# Reading an antibody interface against a Streptomyces ANTAR domain-containing protein

The starting design is an antibody Fv that sits against a largely helical surface of an ANTAR domain-containing protein from Streptomyces.

Target sequence: MSVSTCPAVGTPDSSPLPLSRIAAAPLPELLASVNGKVVDGPDLPGVGGGMIERAGRVVFAMRPQQPAEERDLLVRQLLAHREGYSRDEVQAAFAAL

Starting design: VH: QVQLQESGPGLVKPSETLSLTCTVSGFLVSKAALHWVRQAPGKGLEWLGVIFLGGETVYNTPFTSRLTISVDTSKNQFSLKLSSVTAADTAVYYCARQIFSYLAHWGQGTLVTVSS VL: EIVLTQSPDFQSVTPKEKVTITCRASQSIEDYLHWYQQKPDQSPKLLIKHATTLDSGIPSRFSGSGSGTDFTLTINSLEAEDAATYYCQQGYSWPKTFGQGTKLEIK

Structure prediction before any mutation:
């Protein structure tokens, strides 16, 4: 039996997510923190994806066959907007991505 | 364009603190997730930790009691301190910049030898 | 923490031959698997991101495949400059971890 004491592992945080963590943390850990799941959504022209919140779960419905980096970035952007960050704040934080 | 460069003493005595600085150009440390990785002679890569925007850190489990990563935004630098070193801490130390979930840009590395 | 096990540890290879290196994760990491090349006395260099996508400037003889727990790096026609140690790295969760490395030498 071995237990990691690493701050981000094994201890879900119900506090609002800092934008810095949304930008930099592994996406699977971010998804776990909001009870989130990524699924394939409709393949609509000009629509990369969207977010639906239902029954205590956040579902990110993304365009099928989306490149991994584009999907990652859009999910992070949707999560940041869910947390209440403005469009300008999100653009500034993700400029390095 | 993007460059990272490690600096610091190449020789550290056992039980003392290893201290390194990574100087960055081509991007701002305040807008990046920045990592330290080390490699003992003839061995593989070992991830030490990360610092990202706002000063939050995540350290690899064996190092949580000895490792401190910090940033100096005014100098566009970030640093590593590793306390209570032993010969097992002899390694080449790299700083690296994260993009998404991979380490896209690496410094040239600096060898630190822990010896009496 | 997620353990990555590479195979083989070492391989001596003739130029122009196909080389396959594997990386196995102790749990599913989806496609959050990245490959690095480290030539002697140099820092690591990103080769492949997200299991299959070549980084900019990487020759097309390199390719990656796999998802979940089993991943493969392939060099289709080995060149002398490919003599190096290759590492896989997972970006699925903290802490980030690397495989133990695979050293390729040219005969």
């Amino acid at each position: 039996m071995s237990v990691s004491t690493c701050p981000a592992v094994g201890t879900p945080d119900s506090s609002p997510l800092p934008l810095s963590r949304i930008a930099a943390a592994p996406l699977p850990e971010l998804l776990a923190s909001v009870n989130g799941k990524v699924v394939d959504g409709p393949d609509l022209p000009g629509v990369g994806g969207g977010m639906i919140e239902r029954a205590g779960r956040v579902v990110f419905a993304m365009r099928p066959q989306q490149p991994a980096e584009e999907r990652d970035l859009l999910v992070r952007q949707l999560l940041a907007h869910r947390e209440g960050y403005s469009r300008d704040e999100v653009q500034a934080a993700f400029a390095a991505l | 364009q993007v460059q990272l460069q490690e600096s610091g003493p190449g020789l550290v005595k056992p039980s003392e603190t290893l201290s390194l600085t990574c100087t960055v150009s081509g991007f701002l440390v305040s807008k990046a997730a920045l990592h330290w990785v080390r490699q003992a002679p003839g061995k593989g890569l070992e991830w030490l930790g990360v610092i990202f925007l706002g000063g939050e850190t995540v350290y690899n489990t064996p190092f949580t009691s000895r490792l401190t990563i910090s940033v100096d935004t005014s100098k566009n630098q970030f640093s590593l301190k590793l306390s209570s070193v032993t010969a097992a801490d002899t390694a080449v130390y790299y700083c690296a910049r994260q993009i998404f979930s991979y380490l896209a840009h690496w410094g040239q590395g600096t060898l630190v030898t822990v010896s009496s | 923490e997620i353990v990555l096990t590479q195979s083989p540890d070492f391989q001596s290879v003739t130029p122009k031959e196909k080389v396959t290196i594997t990386c196995r994760a102790s749990q599913s990491i989806e496609d959050y698997l990245h490959w690095y090349q480290q030539k002697p006395d140099q820092s690591p260099k990103l080769l492949i991101k997200h299991a299959t996508t070549l980084d900019s400037g990487i020759p097309s003889r390199f390719s990656g495949s796999g998802s979940g727990t089993d991943f493969t790096l392939t060099i289709n026609s080995l060149e002398a400059e490919d003599a190096a140690t290759y590492y896989c790295q997972q970006g699925y969760s903290w802490p980030k971890t690397f495989g133990q490395g695979t050293k390729l030498e040219i005969k």

Every structure and binding outcome here is a computer prediction, not a measurement. HC and LC mark the antibody's heavy and light chains, each numbered sequentially.

HC F52, L53 and E56 gather around target S20 and R21, while HC R97 and Q98 hydrogen-bond to the target backbone. HC F100 and Y102 join LC K49 and H50 around target E69. LC Y32, Y92, S93 and W94 cover the target stretch from A25 to E29. Each mutant is compared with the parent sequence, meaning the best design so far.

## HC R to K at position 97, LC S to G at position 93

Would these substitutions tighten or loosen the grip on the target?

Result: Loosen it greatly, by prediction.

In the parent sequence, HC R97 hydrogen-bonds to the backbone of target A96, and LC S93 rests against target E29. The mutant cannot be placed reliably, so its contacts offer no explanation.

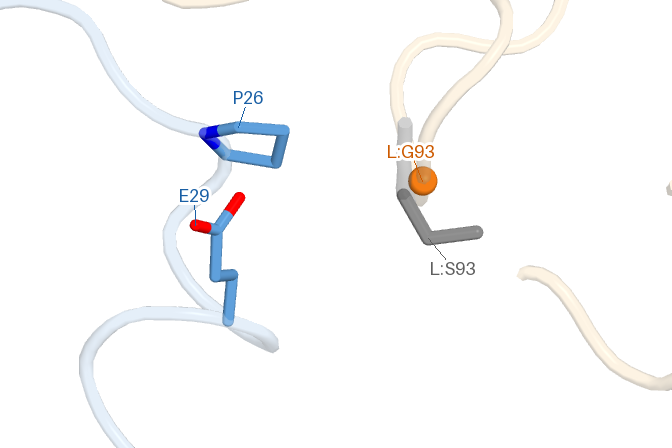
LC S to G at position 93, with the old residue gray, the new one orange, and target P26 and E29 blue. The close-ups each come from a single predicted structure, whose polar contacts are dashed; the description keeps to bonds found in a majority of the models.

## LC Y to F at position 92, LC W to Y at position 94

In which direction, if any, does binding move?

Result: Downward, as predicted binding deteriorates.

LC Y92 normally meets target P28, while LC W94 covers target A25, P26 and E29. The mutant's placement is uncertain, but keeping both positions aromatic appears insufficient.

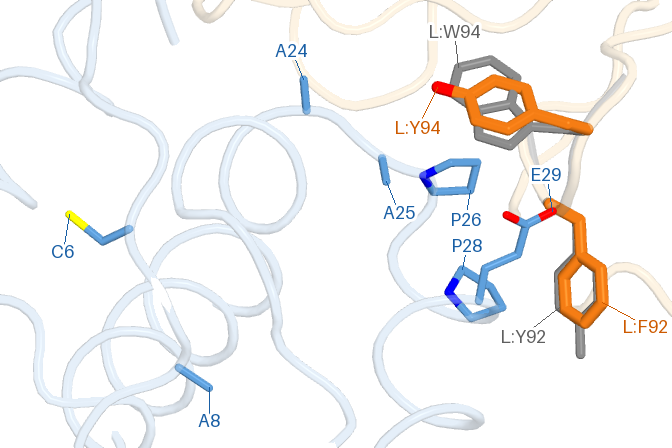
LC Y to F at position 92 and W to Y at position 94, with target residues including A25, P26, P28 and E29.

## HC F to D at position 52

Is this mutant a stronger binder?

Result: Yes, it is predicted to be stronger.

Phenylalanine lies against target S20, R21 and A24, whereas aspartate keeps only S20. HC L53 loses its backbone hydrogen bond to target S20 but reaches target A93. A small acid may suit the positive surroundings of target R21, although it forms no salt bridge. This mutant becomes the parent sequence.

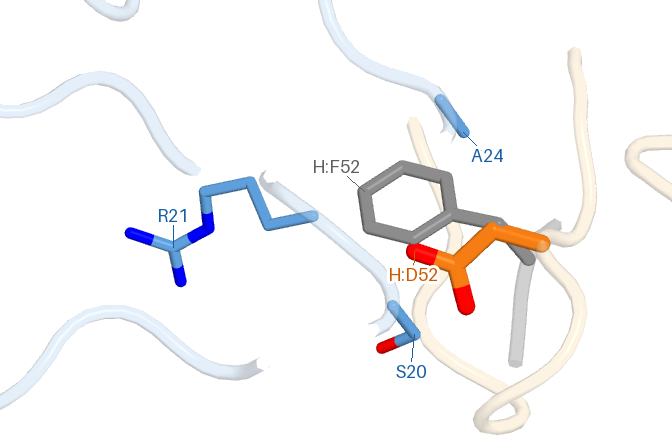
HC F to D at position 52, with target S20, R21 and A24.

## HC E to D at position 56, HC Q to K at position 98

Suppose both are present. Does the antibody become a poorer binder?

Result: Yes, a far poorer one is expected.

The parent sequence has a salt bridge from HC E56 to target R21 and a hydrogen bond from HC Q98 to the backbone of target A24. A shorter acid and a new charge could disturb these, but no dependable structure emerges.

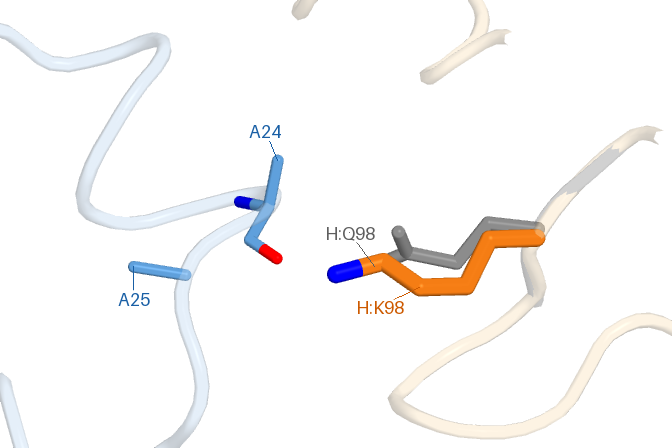
HC Q to K at position 98, laid onto the parent's pose, with target A24 and A25.

## HC Q to V at position 98

Say we make this substitution alone. Gain, loss, or no real change?

Result: A large predicted loss.

Valine's side chain cannot hydrogen-bond to the backbone of target A24 as glutamine's does. That is a plausible cause, though the mutant's binding geometry is unresolved.

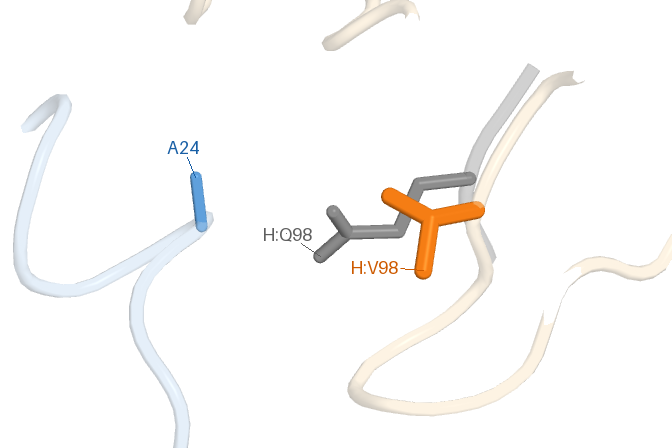
HC Q to V at position 98, with target A24.

## HC L to Q at position 53, HC F to L at position 100

Does this mutant lose affinity?

Result: No, it gains predicted affinity.

HC L53 packs against target S20, A23 and A93, while glutamine only grazes S20, A23 and A24. HC L100 keeps the ring's contacts with target E69, D72 and L73 but loses L97, and LC H50 leaves target E69. These sparser contacts do not explain the gain. Both substitutions are carried forward.

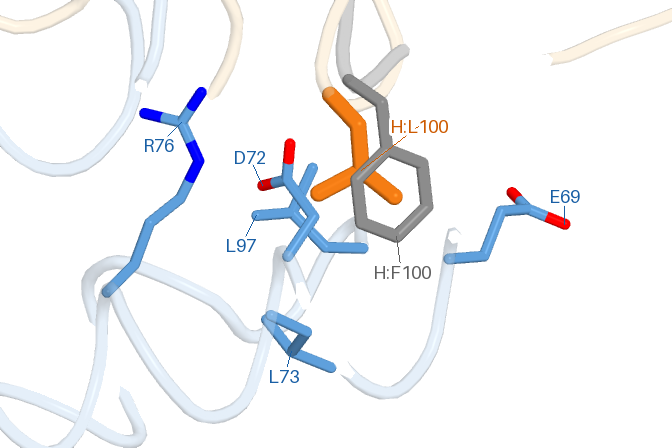
HC F to L at position 100, with target E69, D72, L73, R76 and L97.

## LC Y to I at position 92

Would isoleucine tighten or loosen the grip?

Result: Loosen it sharply, in the model.

Both side chains touch target P28. However, LC S93 loses target E29 and LC W94 loses target A25, even as LC H50 regains target E69. The flat ring may support the loop better than a branched side chain does.

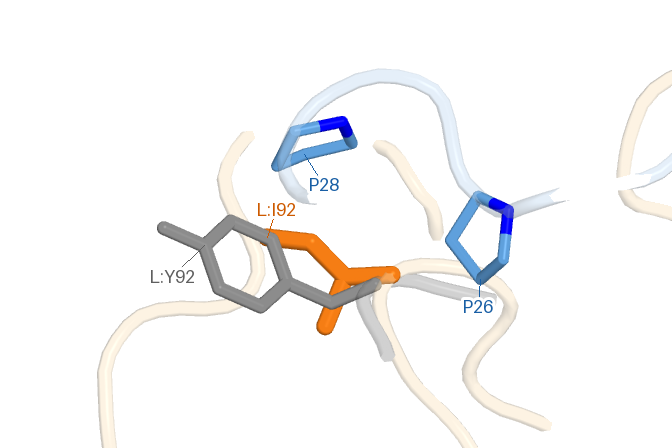
LC Y to I at position 92, with target P26 and P28.

## LC Y to M at position 32

Which way, if any, does binding shift?

Result: Downward, with weaker computed binding.

Methionine preserves contact with target L27 and P28, and LC D31 and H50 add contacts. Yet HC R97 loses its bond to target A96, and LC S93 and W94 lose target E29 and A25, respectively. Tyrosine's rigidity may help seat the wider interface.

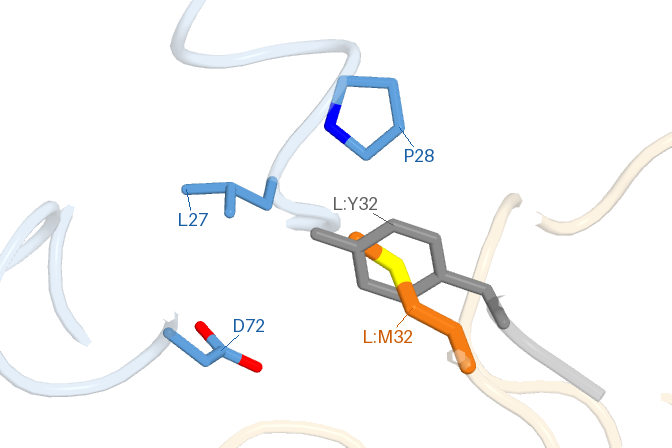
LC Y to M at position 32, with target L27, P28 and D72.

## HC Y to R at position 102, LC K to W at position 96

Does this pair make a stronger binder?

Result: Yes, stronger by prediction.

HC R102 forms a salt bridge with target E69, replacing tyrosine's hydrogen bond and packing. LC W96 brushes target P26, where lysine has no steady contact. LC H50 regains target E69, while HC L100 loses target L73 and LC W94 loses target A25. Charge pairing plausibly helps, but neither substitution is tested alone. Both enter the parent sequence.

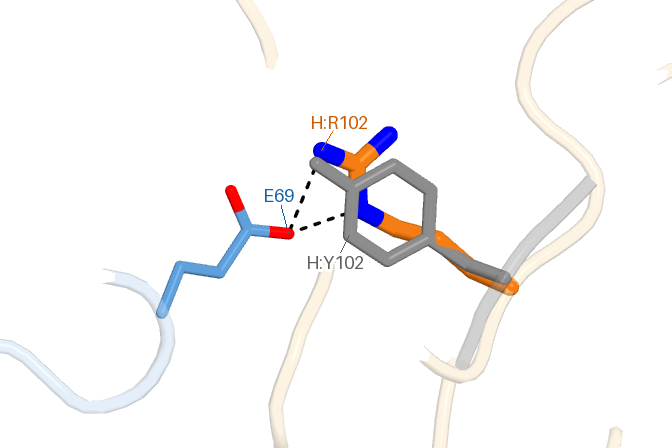
HC Y to R at position 102, with target E69.

## HC L to H at position 100, LC S to R at position 93

Suppose the antibody carries these. Is it a poorer binder?

Result: Yes, it is modelled as poorer.

HC H100 stays against target E69 and adds a hydrogen bond to target D72, while LC R93 still meets target E29. The contacts leave the decline unexplained, though burying polar groups can cost more than a new bond repays.

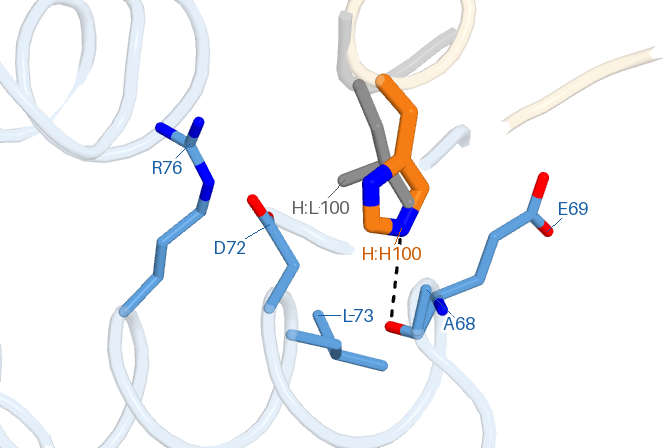
HC L to H at position 100, with target A68, E69, D72, L73 and R76.

## HC Q to W at position 98

Say we introduce tryptophan here. Gain, loss, or no real change?

Result: A large loss in computed binding.

Tryptophan presses against target A23, A24, R76 and L97, and HC L100 also reaches target L97. The hydrogen bond to the backbone of target A24 disappears, and extra packing apparently cannot replace it.

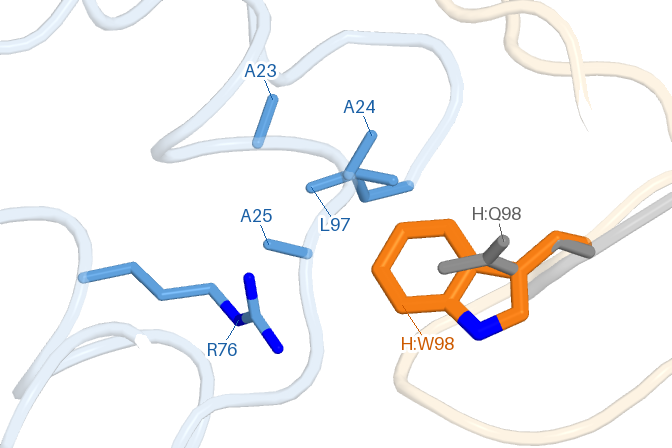
HC Q to W at position 98, with target A23, A24, A25, R76 and L97.

## HC R to H at position 97, LC G to M at position 91

Does this pair cost affinity?

Result: No, predicted affinity is roughly preserved.

HC H97 gives up the bond to target A96, and LC M91, like glycine, only skims target P26. New packing by HC D52, I99 and L100 on target S20, L97 and L73, respectively, may compensate. The parent sequence stays unchanged.

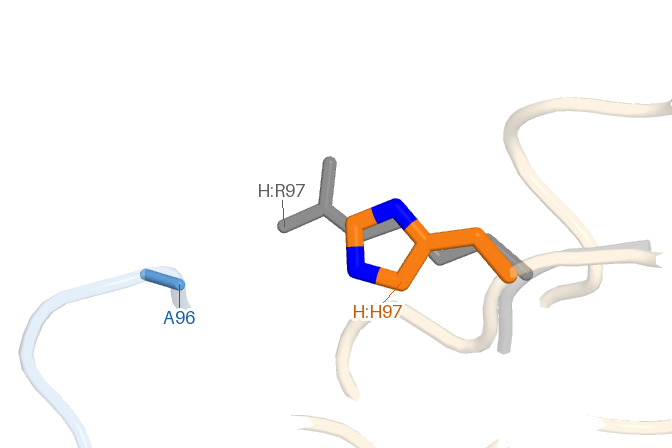
HC R to H at position 97, with target A96.

## HC A to F at position 33, HC D to N at position 52

Does this mutant bind more strongly?

Result: No, it is predicted to be far weaker.

In the parent sequence, HC A33 lightly touches target A24, and HC D52 grazes target S20, R21 and A24. Crowding or the lost charge could be responsible, but there is no trustworthy mutant structure to consult.

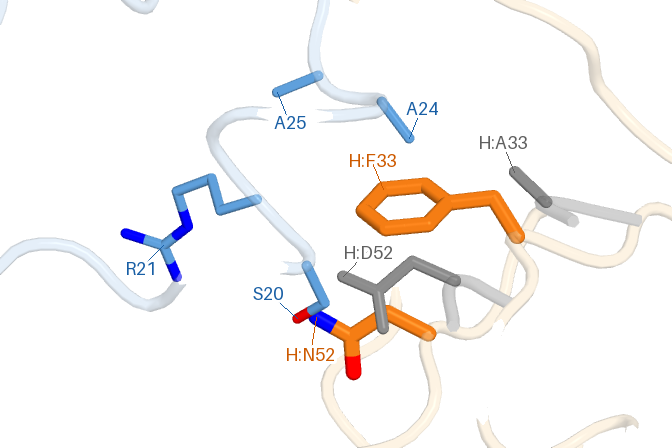
HC A to F at position 33 and D to N at position 52, with target S20, R21, A24 and A25.

## HC D to I at position 52, HC Q to I at position 98

Would these isoleucines tighten or loosen the grip?

Result: The modelled grip is much looser.

HC I52 settles against target R21, HC Q53 gains a backbone hydrogen bond to target S20, and LC W94 recovers target A25. HC I98 touches target A24 without glutamine's hydrogen bond. That fits the earlier losses at HC position 98, although removing HC D52 may contribute.

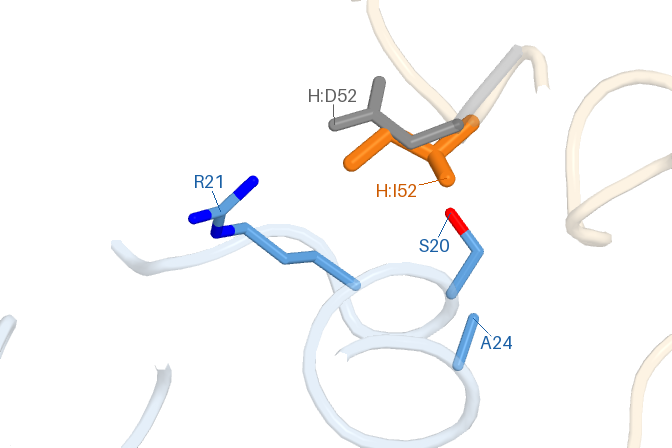
HC D to I at position 52, with the parent laid onto the mutant's pose beside target S20, R21 and A24.

## HC Q to L at position 53, HC R to Y at position 102

Does binding move upward, downward, or neither?

Result: Downward, as binding is expected to weaken.

HC L53 keeps glutamine's contact with target S20. HC Y102 trades the salt bridge with target E69 for a hydrogen bond and packing, making lost charge pairing the likelier cause.

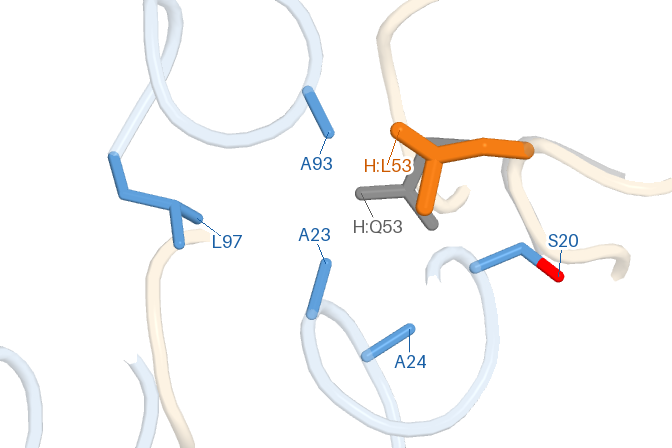
HC Q to L at position 53, with target S20, A23, A24, A93 and L97.

## HC Q to L at position 53, HC L to F at position 103

Suppose we combine these. Does a poorer binder follow?

Result: No, it is predicted to be about as good as before.

HC L53 keeps target S20 and adds A23, while LC K49 loses its packing against target E69. Neither residue at HC position 103 steadily touches the target. Leucine thus seems tolerable at HC position 53, pointing to HC position 102 for the previous decline. The parent sequence is retained.

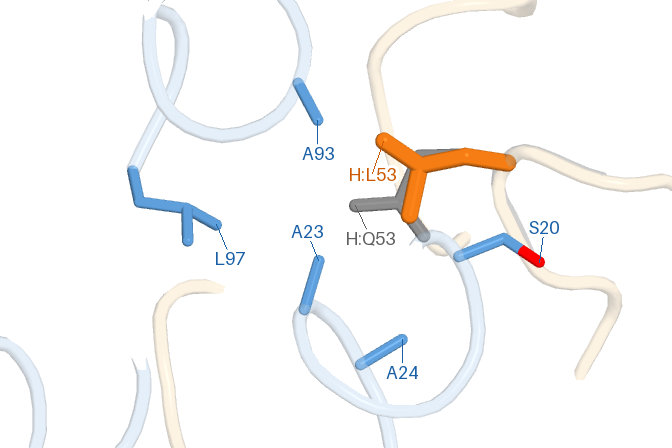
HC Q to L at position 53, beside target S20, A23, A24, A93 and L97.

## What the predictions favor

The best design overall: VH: QVQLQESGPGLVKPSETLSLTCTVSGFLVSKAALHWVRQAPGKGLEWLGVIDQGGETVYNTPFTSRLTISVDTSKNQFSLKLSSVTAADTAVYYCARQILSRLAHWGQGTLVTVSS VL: EIVLTQSPDFQSVTPKEKVTITCRASQSIEDYLHWYQQKPDQSPKLLIKHATTLDSGIPSRFSGSGSGTDFTLTINSLEAEDAATYYCQQGYSWPWTFGQGTKLEIK

It carries HC F to D at position 52, L to Q at position 53, F to L at position 100 and Y to R at position 102, plus LC K to W at position 96. Its modelled interface is confident, and its predicted binding is far better than the starting design's.

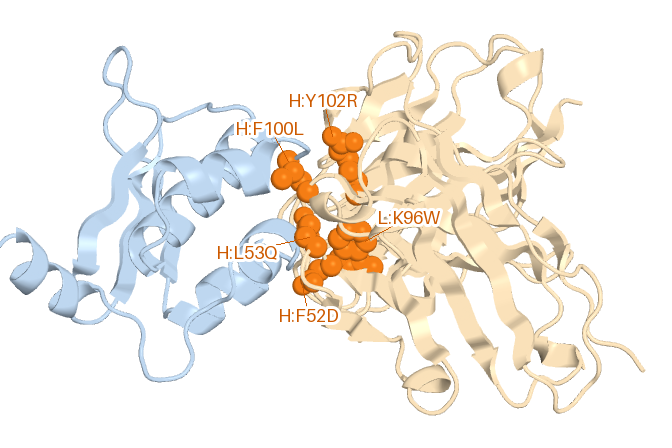
The final complex, with the target pale blue, the antibody pale orange and the substituted side chains as orange spheres.

The predictions most consistently favor glutamine at HC position 98, hydrogen-bonded to the backbone of target A24. They also favor complementary charges: HC R102 and LC K49 pair with target E69, and HC E56 pairs with target R21, with the small, acidic HC D52 nearby. HC L100 and LC H50 add packing around target E69. The target's prolines appear to suit aromatic rings, with LC Y32 and Y92 at target P28 and LC W94 at target P26.

HC positions 53, 97 and 103 seem to allow some variation, though only paired substitutions support this. The predictions argue against replacing HC Q98, exchanging LC Y32 or Y92 for nonaromatic side chains, or giving up a well-placed hydrogen bond for more hydrophobic contact.